The target is a protein from Bacteroidota, annotated as part of a plasmid stabilization system; the chain used here may be a single domain of it. The binding site spans a helical surface and the edge of a neighboring sheet, where a minibinder of 83 residues lies against it.

Target sequence: MSYRYIYDPVALNEFKDAISWYLERSELAAEGFIKEVNEKLAVICNNPFRFRNTYQYYREISLKKYPYYIVYLVDEVKKVVVVSSVYHHKRKPQKKYRK

Starting binder: MDELIKKRLAKAKEMIEEYEKKHSGIALRMFKLINKVAADAFEAGDKESAINYSELFLLATADAEDIKDLRKEYKKLFNELMS

In silico complex, binder last:
Amino acid sequence: MSYRYIYDPVALNEFKDAISWYLERSELAAEGFIKEVNEKLAVICNNPFRFRNTYQYYREISLKKYPYYIVYLVDEVKKVVVVSSVYHHKRKPQKKYRK
Amino acid sequence: MDELIKKRLAKAKEMIEEYEKKHSGIALRMFKLINKVAADAFEAGDKESAINYSELFLLATADAEDIKDLRKEYKKLFNELMS
């Protein structure tokens, strides 16, 4: 049984900002970024507990082609993955988690 | 469902092209890109991704004043699909 996902407002803004950044530089890069995020979210939703717990209940997966990772929480009762961050590798670690 | 998705994507493409005649900006460029990615997913048979990309557009452009009218019309089409 696969999960569905929703975006936390912070994650949505981070994703939007990243798309804008790539779009200003290369439409192909922006397109690839959007596609890889979608691919990783599908992987997460098919097996939400597959990837390691990095801080309390947060889990993360890295993109292969881009210096970002997706941080998420899993709601087992509602069968929902909450995308908590689309986070650039070089940002401070404490900004990627929220309590 | 296939016919509704196809009709929505075609209508969205028409709306974007018409809007581009009078406007430019990062939000419109993002809308155009996301709709293209949704259409590509649909053509590849990945209808779930096509719907997810369409929703991403609505979420990512919620505060974009320069495409507010375009976004409002697109939201109507999306809601018809999901109803």

The target's helices contribute L12, F15, K16, I19, S20, L23, E24, E27, A30, E31, I34, K35 and N38, and a strand adds Y5 and Y7. The binder meets them mainly with its second helix (I26 to D40) and its third (S49 to A60). Every structure and binding outcome below comes from computer prediction, with nothing measured in the laboratory. Mutations are always in the binder, and each round is made from, and compared with, the best design so far.

## Round 1: R29K and L56S

Together, R29K and L56S underperform the starting design in silico. Binder R29 rests against target L23 and hydrogen bonds to its backbone, whereas lysine only grazes it. Binder L56 touches the target's Y7 and F15, but the small, polar serine keeps only Y7, and nearby binder L59 loses target Y7 and L12. Either mutation could be responsible, and neither is kept.

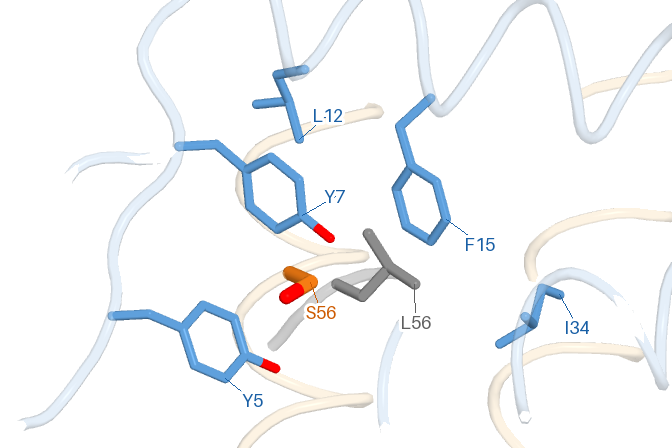
L56S among target Y5, Y7, L12, F15 and I34, with the old side chain in gray, the new one in orange and target residues in blue. The close-ups each come from a single predicted structure, whose polar contacts are dashed; the description keeps to bonds found in a majority of the models.

## Round 2: N35R

N35R is predicted to boost binding and is carried forward. Neither residue at binder position 35 makes steady contact with the target. Elsewhere, binder L33 gains target L23 and binder N52 hydrogen bonds to target N38, while binder V37 and A60 loosen their contacts. Any benefit seems indirect, and the contacts do not establish its cause.

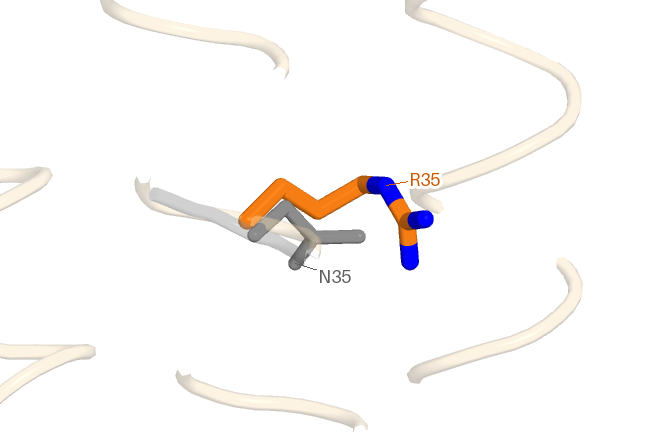
N35R, with no target residue near enough to be drawn.

## Round 3: L56K

The calculation strongly disfavors L56K. In the current model the binder's leucine sits against target F15. Lysine touches target Y5 and Y7 as well, but it brings a charge among aromatic rings, and the bond from binder N52 to target N38 disappears. The cost of shielding that charge from water probably outweighs the extra contact, so leucine stays.

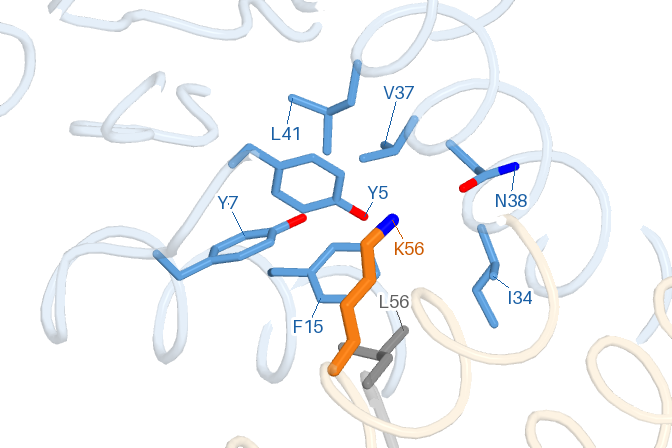
L56K with target Y5, Y7, F15, I34, V37, N38 and L41.

## Round 4: D40Y and A60E

The pair D40Y and A60E is predicted to destabilize the complex severely and is dropped. Beforehand, binder D40 lies near the like-charged target E31, and binder A60 just brushes target K16. Glutamate might seem a natural partner for that lysine, but the variant cannot be placed reliably on the target. There are no trustworthy new contacts to read, and the two effects cannot be separated.

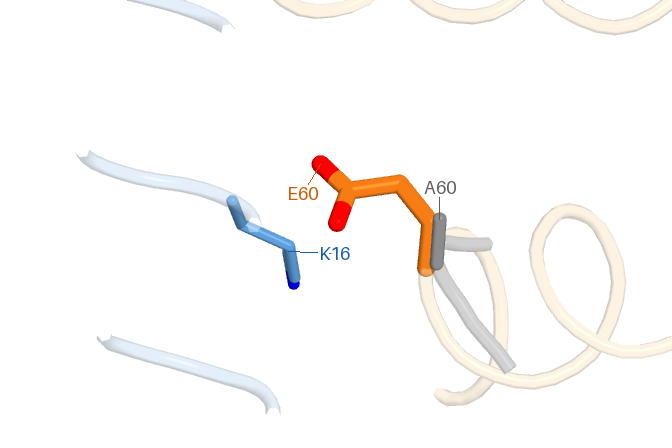
A60E beside target K16, with the variant superimposed on the earlier design's pose.

## Round 5: L56E

L56E underperforms by a wide margin in silico and is discarded. The glutamate gives up leucine's contact with target F15, lying instead against target Y7 and Y5 and hydrogen bonding to the latter. Binder S49 and N52 both lose their bonds to target N38. Since either charge fares badly here, the position likely needs a hydrophobic side chain.

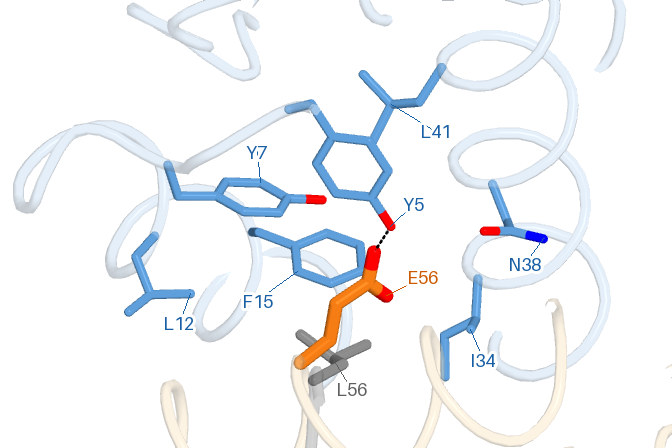
L56E with target Y5, Y7, L12, F15, I34, N38 and L41.

## Round 6: A60V

A60V is predicted to diminish binding, so alanine remains. Valine makes fuller contact with target K16 but reaches nothing new, and binder N52 loses its bond to target N38. Valine branches right beside the backbone, which suits helices poorly, and its small gain in contact may not repay that cost.

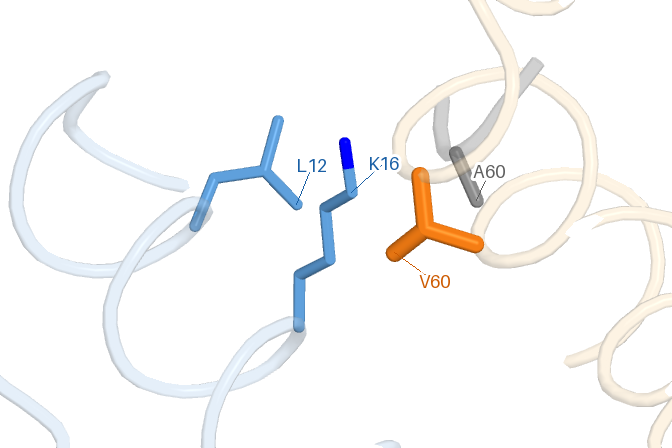
A60V beside target L12 and K16.

## Round 7: Y53N

With Y53N, predicted binding falls sharply. Binder Y53 lies against target I34 and N38 and hydrogen bonds to N38. Asparagine keeps a hydrogen bond but loses the ring's contacts, and binder S49 and N52 let go of target N38. The ring appears both to cover hydrophobic surface and to support the surrounding polar network, and it is retained.

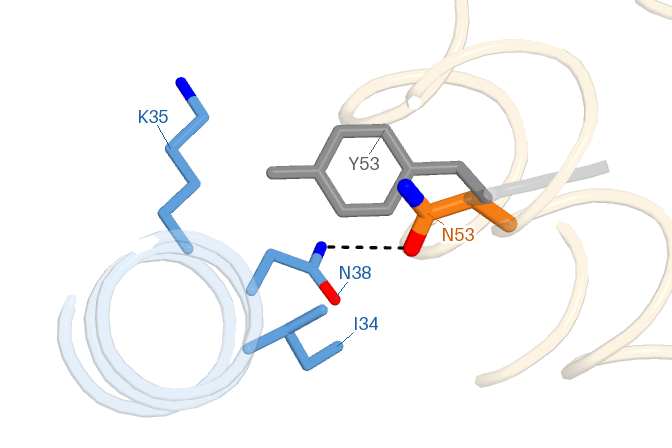
Y53N facing target I34, K35 and N38.

## Round 8: L56Y

L56Y leaves predicted binding essentially unchanged. Tyrosine keeps leucine's contact with target F15 and extends to target L12 and I19, while binder M30 loses target K16. A large, uncharged ring is apparently tolerated where charges are not. It brings no clear gain, so the best design so far keeps leucine.

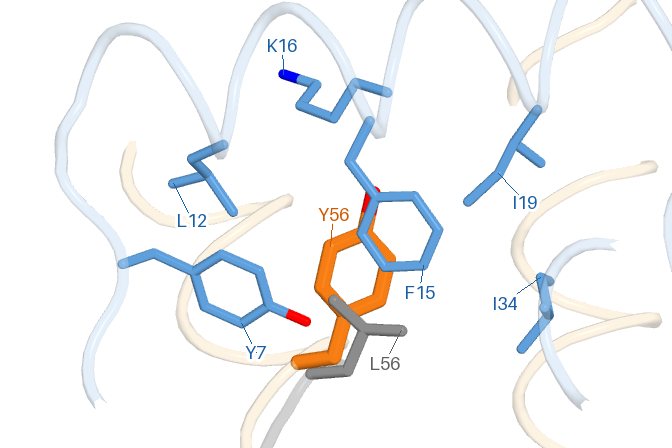
L56Y among target Y7, L12, F15, K16, I19 and I34.

## Round 9: A60D

A60D is disfavored by the calculation and set aside. Alanine at least grazes target K16, whereas aspartate forms no salt bridge with it, or any other steady contact. Binder L33 also loses target L23, and binder N52 its bond to target N38. An opposite charge nearby does not guarantee a pairing, and aspartate's poor fit in helices may add to the loss.

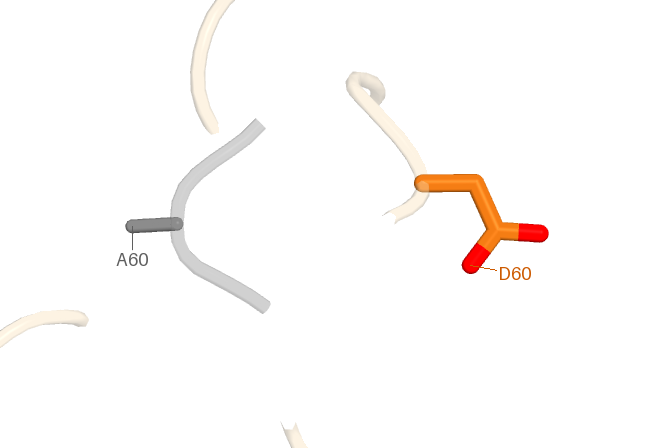
A60D, with the old binder superimposed on the new pose and no target residue close enough to show.

## Round 10: A60W

A60W outperforms in silico and becomes the best design so far. Where alanine hardly reaches target K16, tryptophan spreads across target L12, F15, K16 and I19, and its backbone hydrogen bonds to K16. Binder V37 also gains target I34 and K35. The broad ring seems to cover a hydrophobic patch, including the lysine's carbon chain, that alanine, valine and aspartate leave largely unfilled.

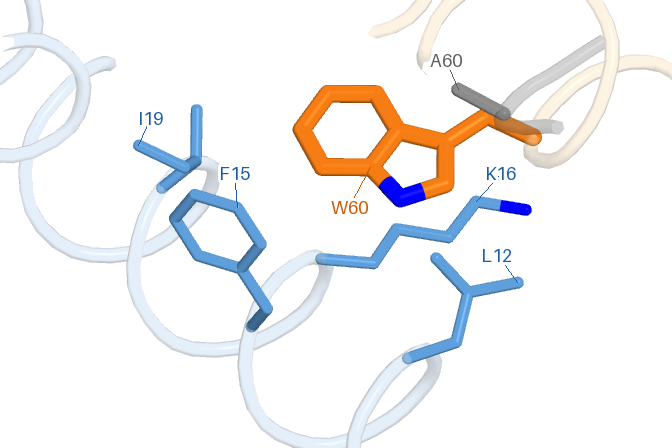
A60W against target L12, F15, K16 and I19.

## Round 11: D40E

The calculation is indifferent to D40E, which is not kept. The longer glutamate forms a salt bridge with target K35 but, like aspartate, stays near the negative target E31. Binder K36 also loses some close contact with E31. The gains and losses may cancel, and exposed salt bridges are often worth little because water competes for both partners.

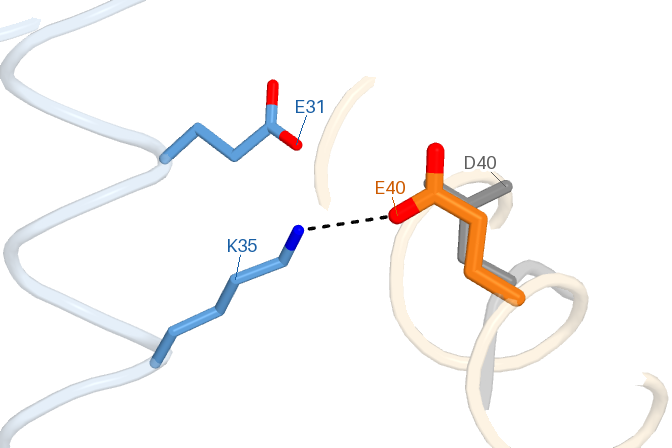
D40E near target E31 and K35.

## Round 12: S54L

S54L underperforms in silico, and serine stays. Neither side chain touches the target steadily. Binder D40 gains a salt bridge with target K35 and binder L59 loses target Y7, which hints at a small shift in the binder, but the contacts give no clear explanation.

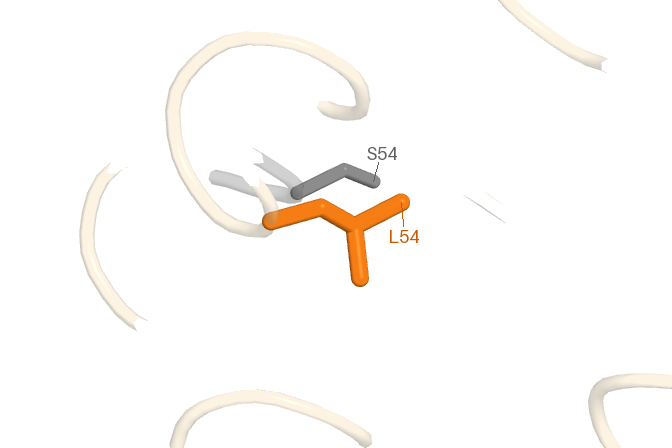
S54L, with no target residue within drawing range.

## Round 13: M30K and L59V

Combining M30K with L59V is predicted to diminish binding greatly, and both are dropped. Binder M30 rests against target K16, whereas lysine hydrogen bonds to target S20 instead. At binder position 59, the shorter valine keeps target L12 but loses Y7. Binder L56 also slips from target Y7 and I34. Reduced hydrophobic contact is a plausible cause, though neither mutation is tested alone.

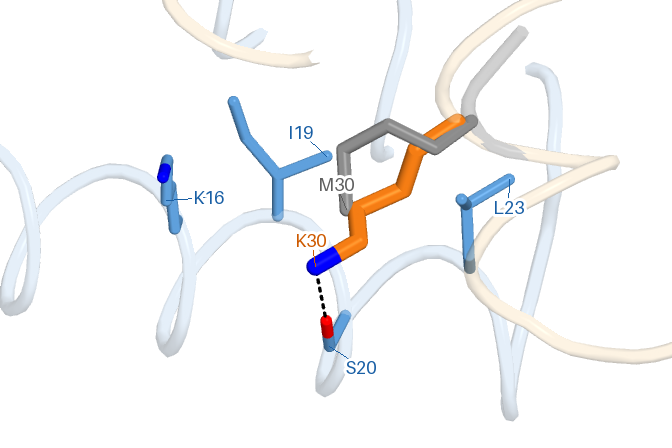
M30K with target K16, I19, S20 and L23.

## Round 14: W60F and E65K

W60F with E65K is predicted to stabilize the complex, and both are carried forward. Phenylalanine preserves tryptophan's contacts with target L12, F15, K16 and I19, along with the backbone hydrogen bond. Binder position 65, in a loop, has no steady target contact before or after. A snugger ring or the changed charge could be helping, but the contacts cannot tell us which.

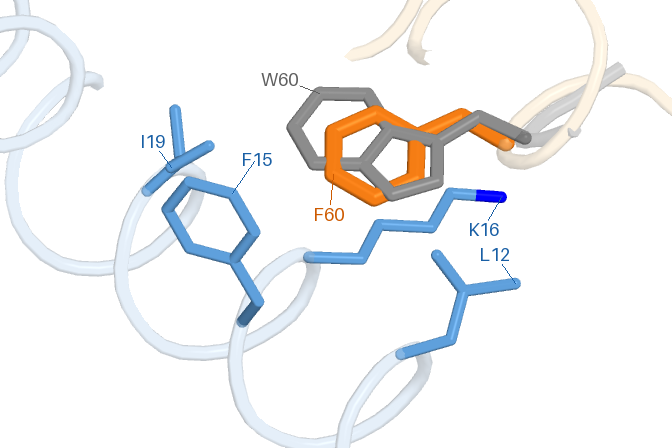
W60F against target L12, F15, K16 and I19.

## Round 15: L59F and F60I

The calculation disfavors L59F with F60I, so neither is kept. At binder position 59, phenylalanine touches the same target Y7 and L12 as leucine. At position 60, isoleucine keeps the backbone bond to target K16 but loses the ring's contacts with L12, F15, K16 and I19. That loss is the likelier cause and echoes the valine result, although this pair does not isolate it.

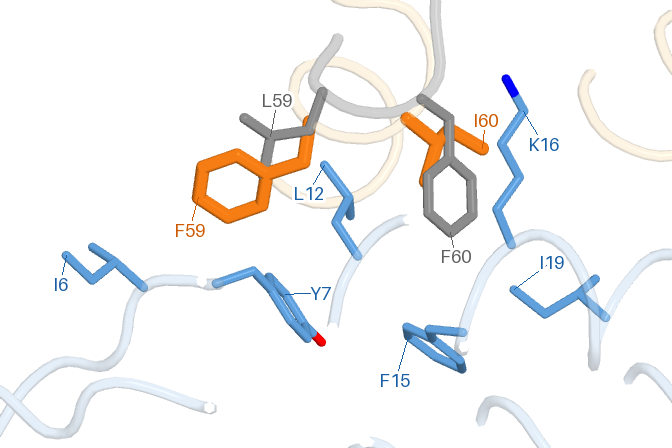
F60I and L59F with target I6, Y7, L12, F15, K16 and I19.

## Round 16: S49T and L56A

S49T and L56A together are predicted to destabilize the complex markedly and are discarded. Binder S49 hydrogen bonds to target N38, whereas threonine only skims N38 and Y5. Binder L56 by now touches target Y7, F15 and I34, and alanine trades these for L12 alone. The variant gives up both a polar bond and hydrophobic bulk, and either could matter.

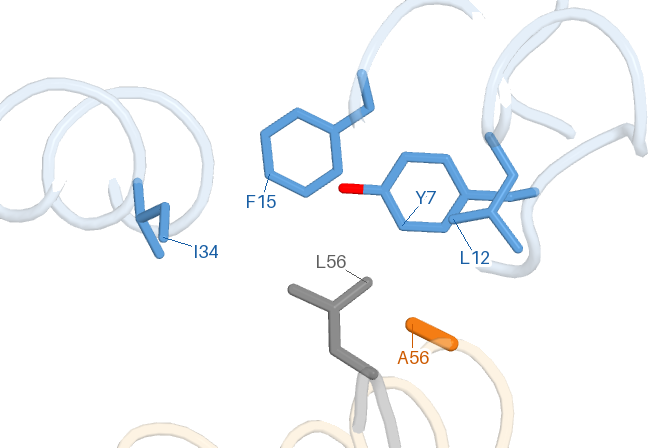
L56A with target Y7, L12, F15 and I34.

## Round 17: R29K

On its own, R29K makes no appreciable difference in silico, and arginine stays. Lysine still leans on target L23 but lacks the hydrogen bond to its backbone, so that bond appears dispensable. This points toward L56S as the cause of the loss in round 1, although the surrounding design has since changed.

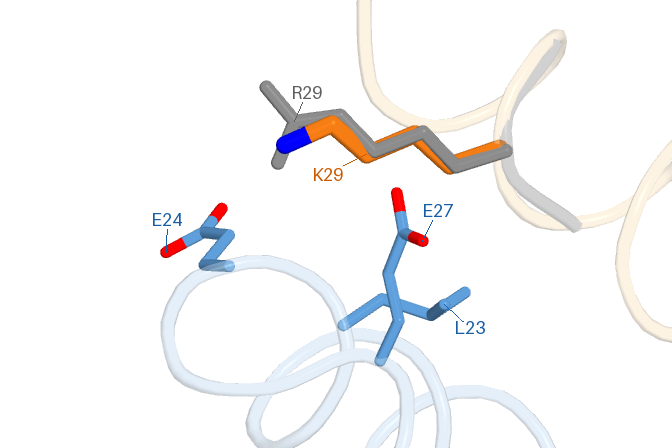
R29K near target L23, E24 and E27.

## Round 18: I26Q

I26Q performs on a par with the best design so far in silico and is not adopted. Binder I26 touches target S20, L23 and E24. Glutamine stays against S20 and hydrogen bonds to its backbone and to E24, but loses L23, as does the hydrogen bond from binder R29. This edge of the site seems to accept polar and hydrophobic contacts about equally.

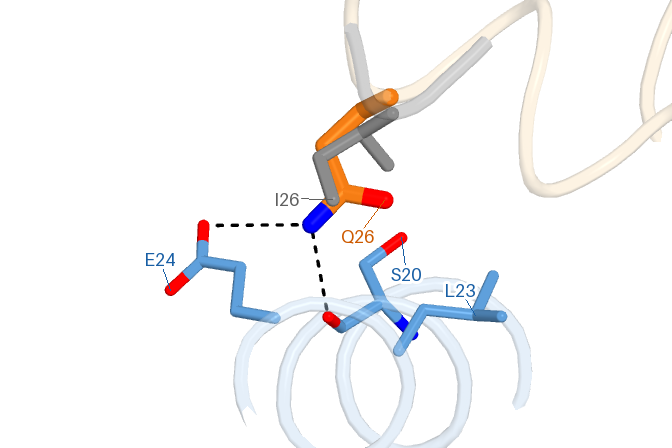
I26Q with target S20, L23 and E24.

## The final design and what the predictions favor

The best design overall comes from round 14 and differs from the start by N35R, A60F and E65K. It far outperforms the starting binder in silico, and its interface is predicted with confidence.

Final binder: MDELIKKRLAKAKEMIEEYEKKHSGIALRMFKLIRKVAADAFEAGDKESAINYSELFLLFTADAKDIKDLRKEYKKLFNELMS

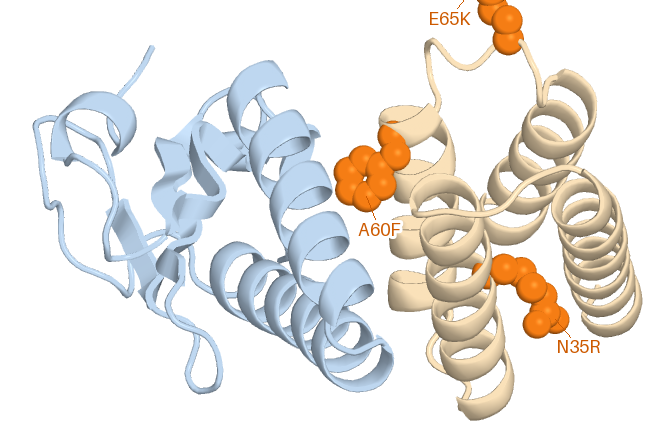
The whole final complex, with the target in pale blue, the binder in pale orange and side chains that differ from the start as orange spheres.

The predictions favor a hydrophobic core built on the binder's third helix. Position 60 does best with an aromatic ring covering target L12, F15, K16 and I19. Position 56 suits a sizable uncharged residue, leucine or tyrosine, against target F15. Position 53 favors tyrosine against target I34 and N38, with binder S49 and N52 also hydrogen bonding to N38.

Binder L59 covers target Y7 and L12, while M30, L33 and V37 extend the hydrophobic contact from target I19 and L23 to I34. The case for keeping L59, M30 and S49 rests on paired mutations, and L33 and V37 are never varied. At the rim, binder K36 pairs with target E31, and positions 26, 29 and 40 tolerate glutamine, lysine and glutamate respectively without predicted gain. Binder R35 and K65 belong to the best design but have no evident role in direct contact.

The calculations argue against a charge at binder position 56, and probably against a small residue there too. They also disfavor replacing the ring at 53 with asparagine, leucine at 54, and acidic or beta-branched residues at 60. Above all, they favor covering the target's hydrophobic patch with well-fitting side chains and avoiding any trade of that coverage for an isolated hydrogen bond.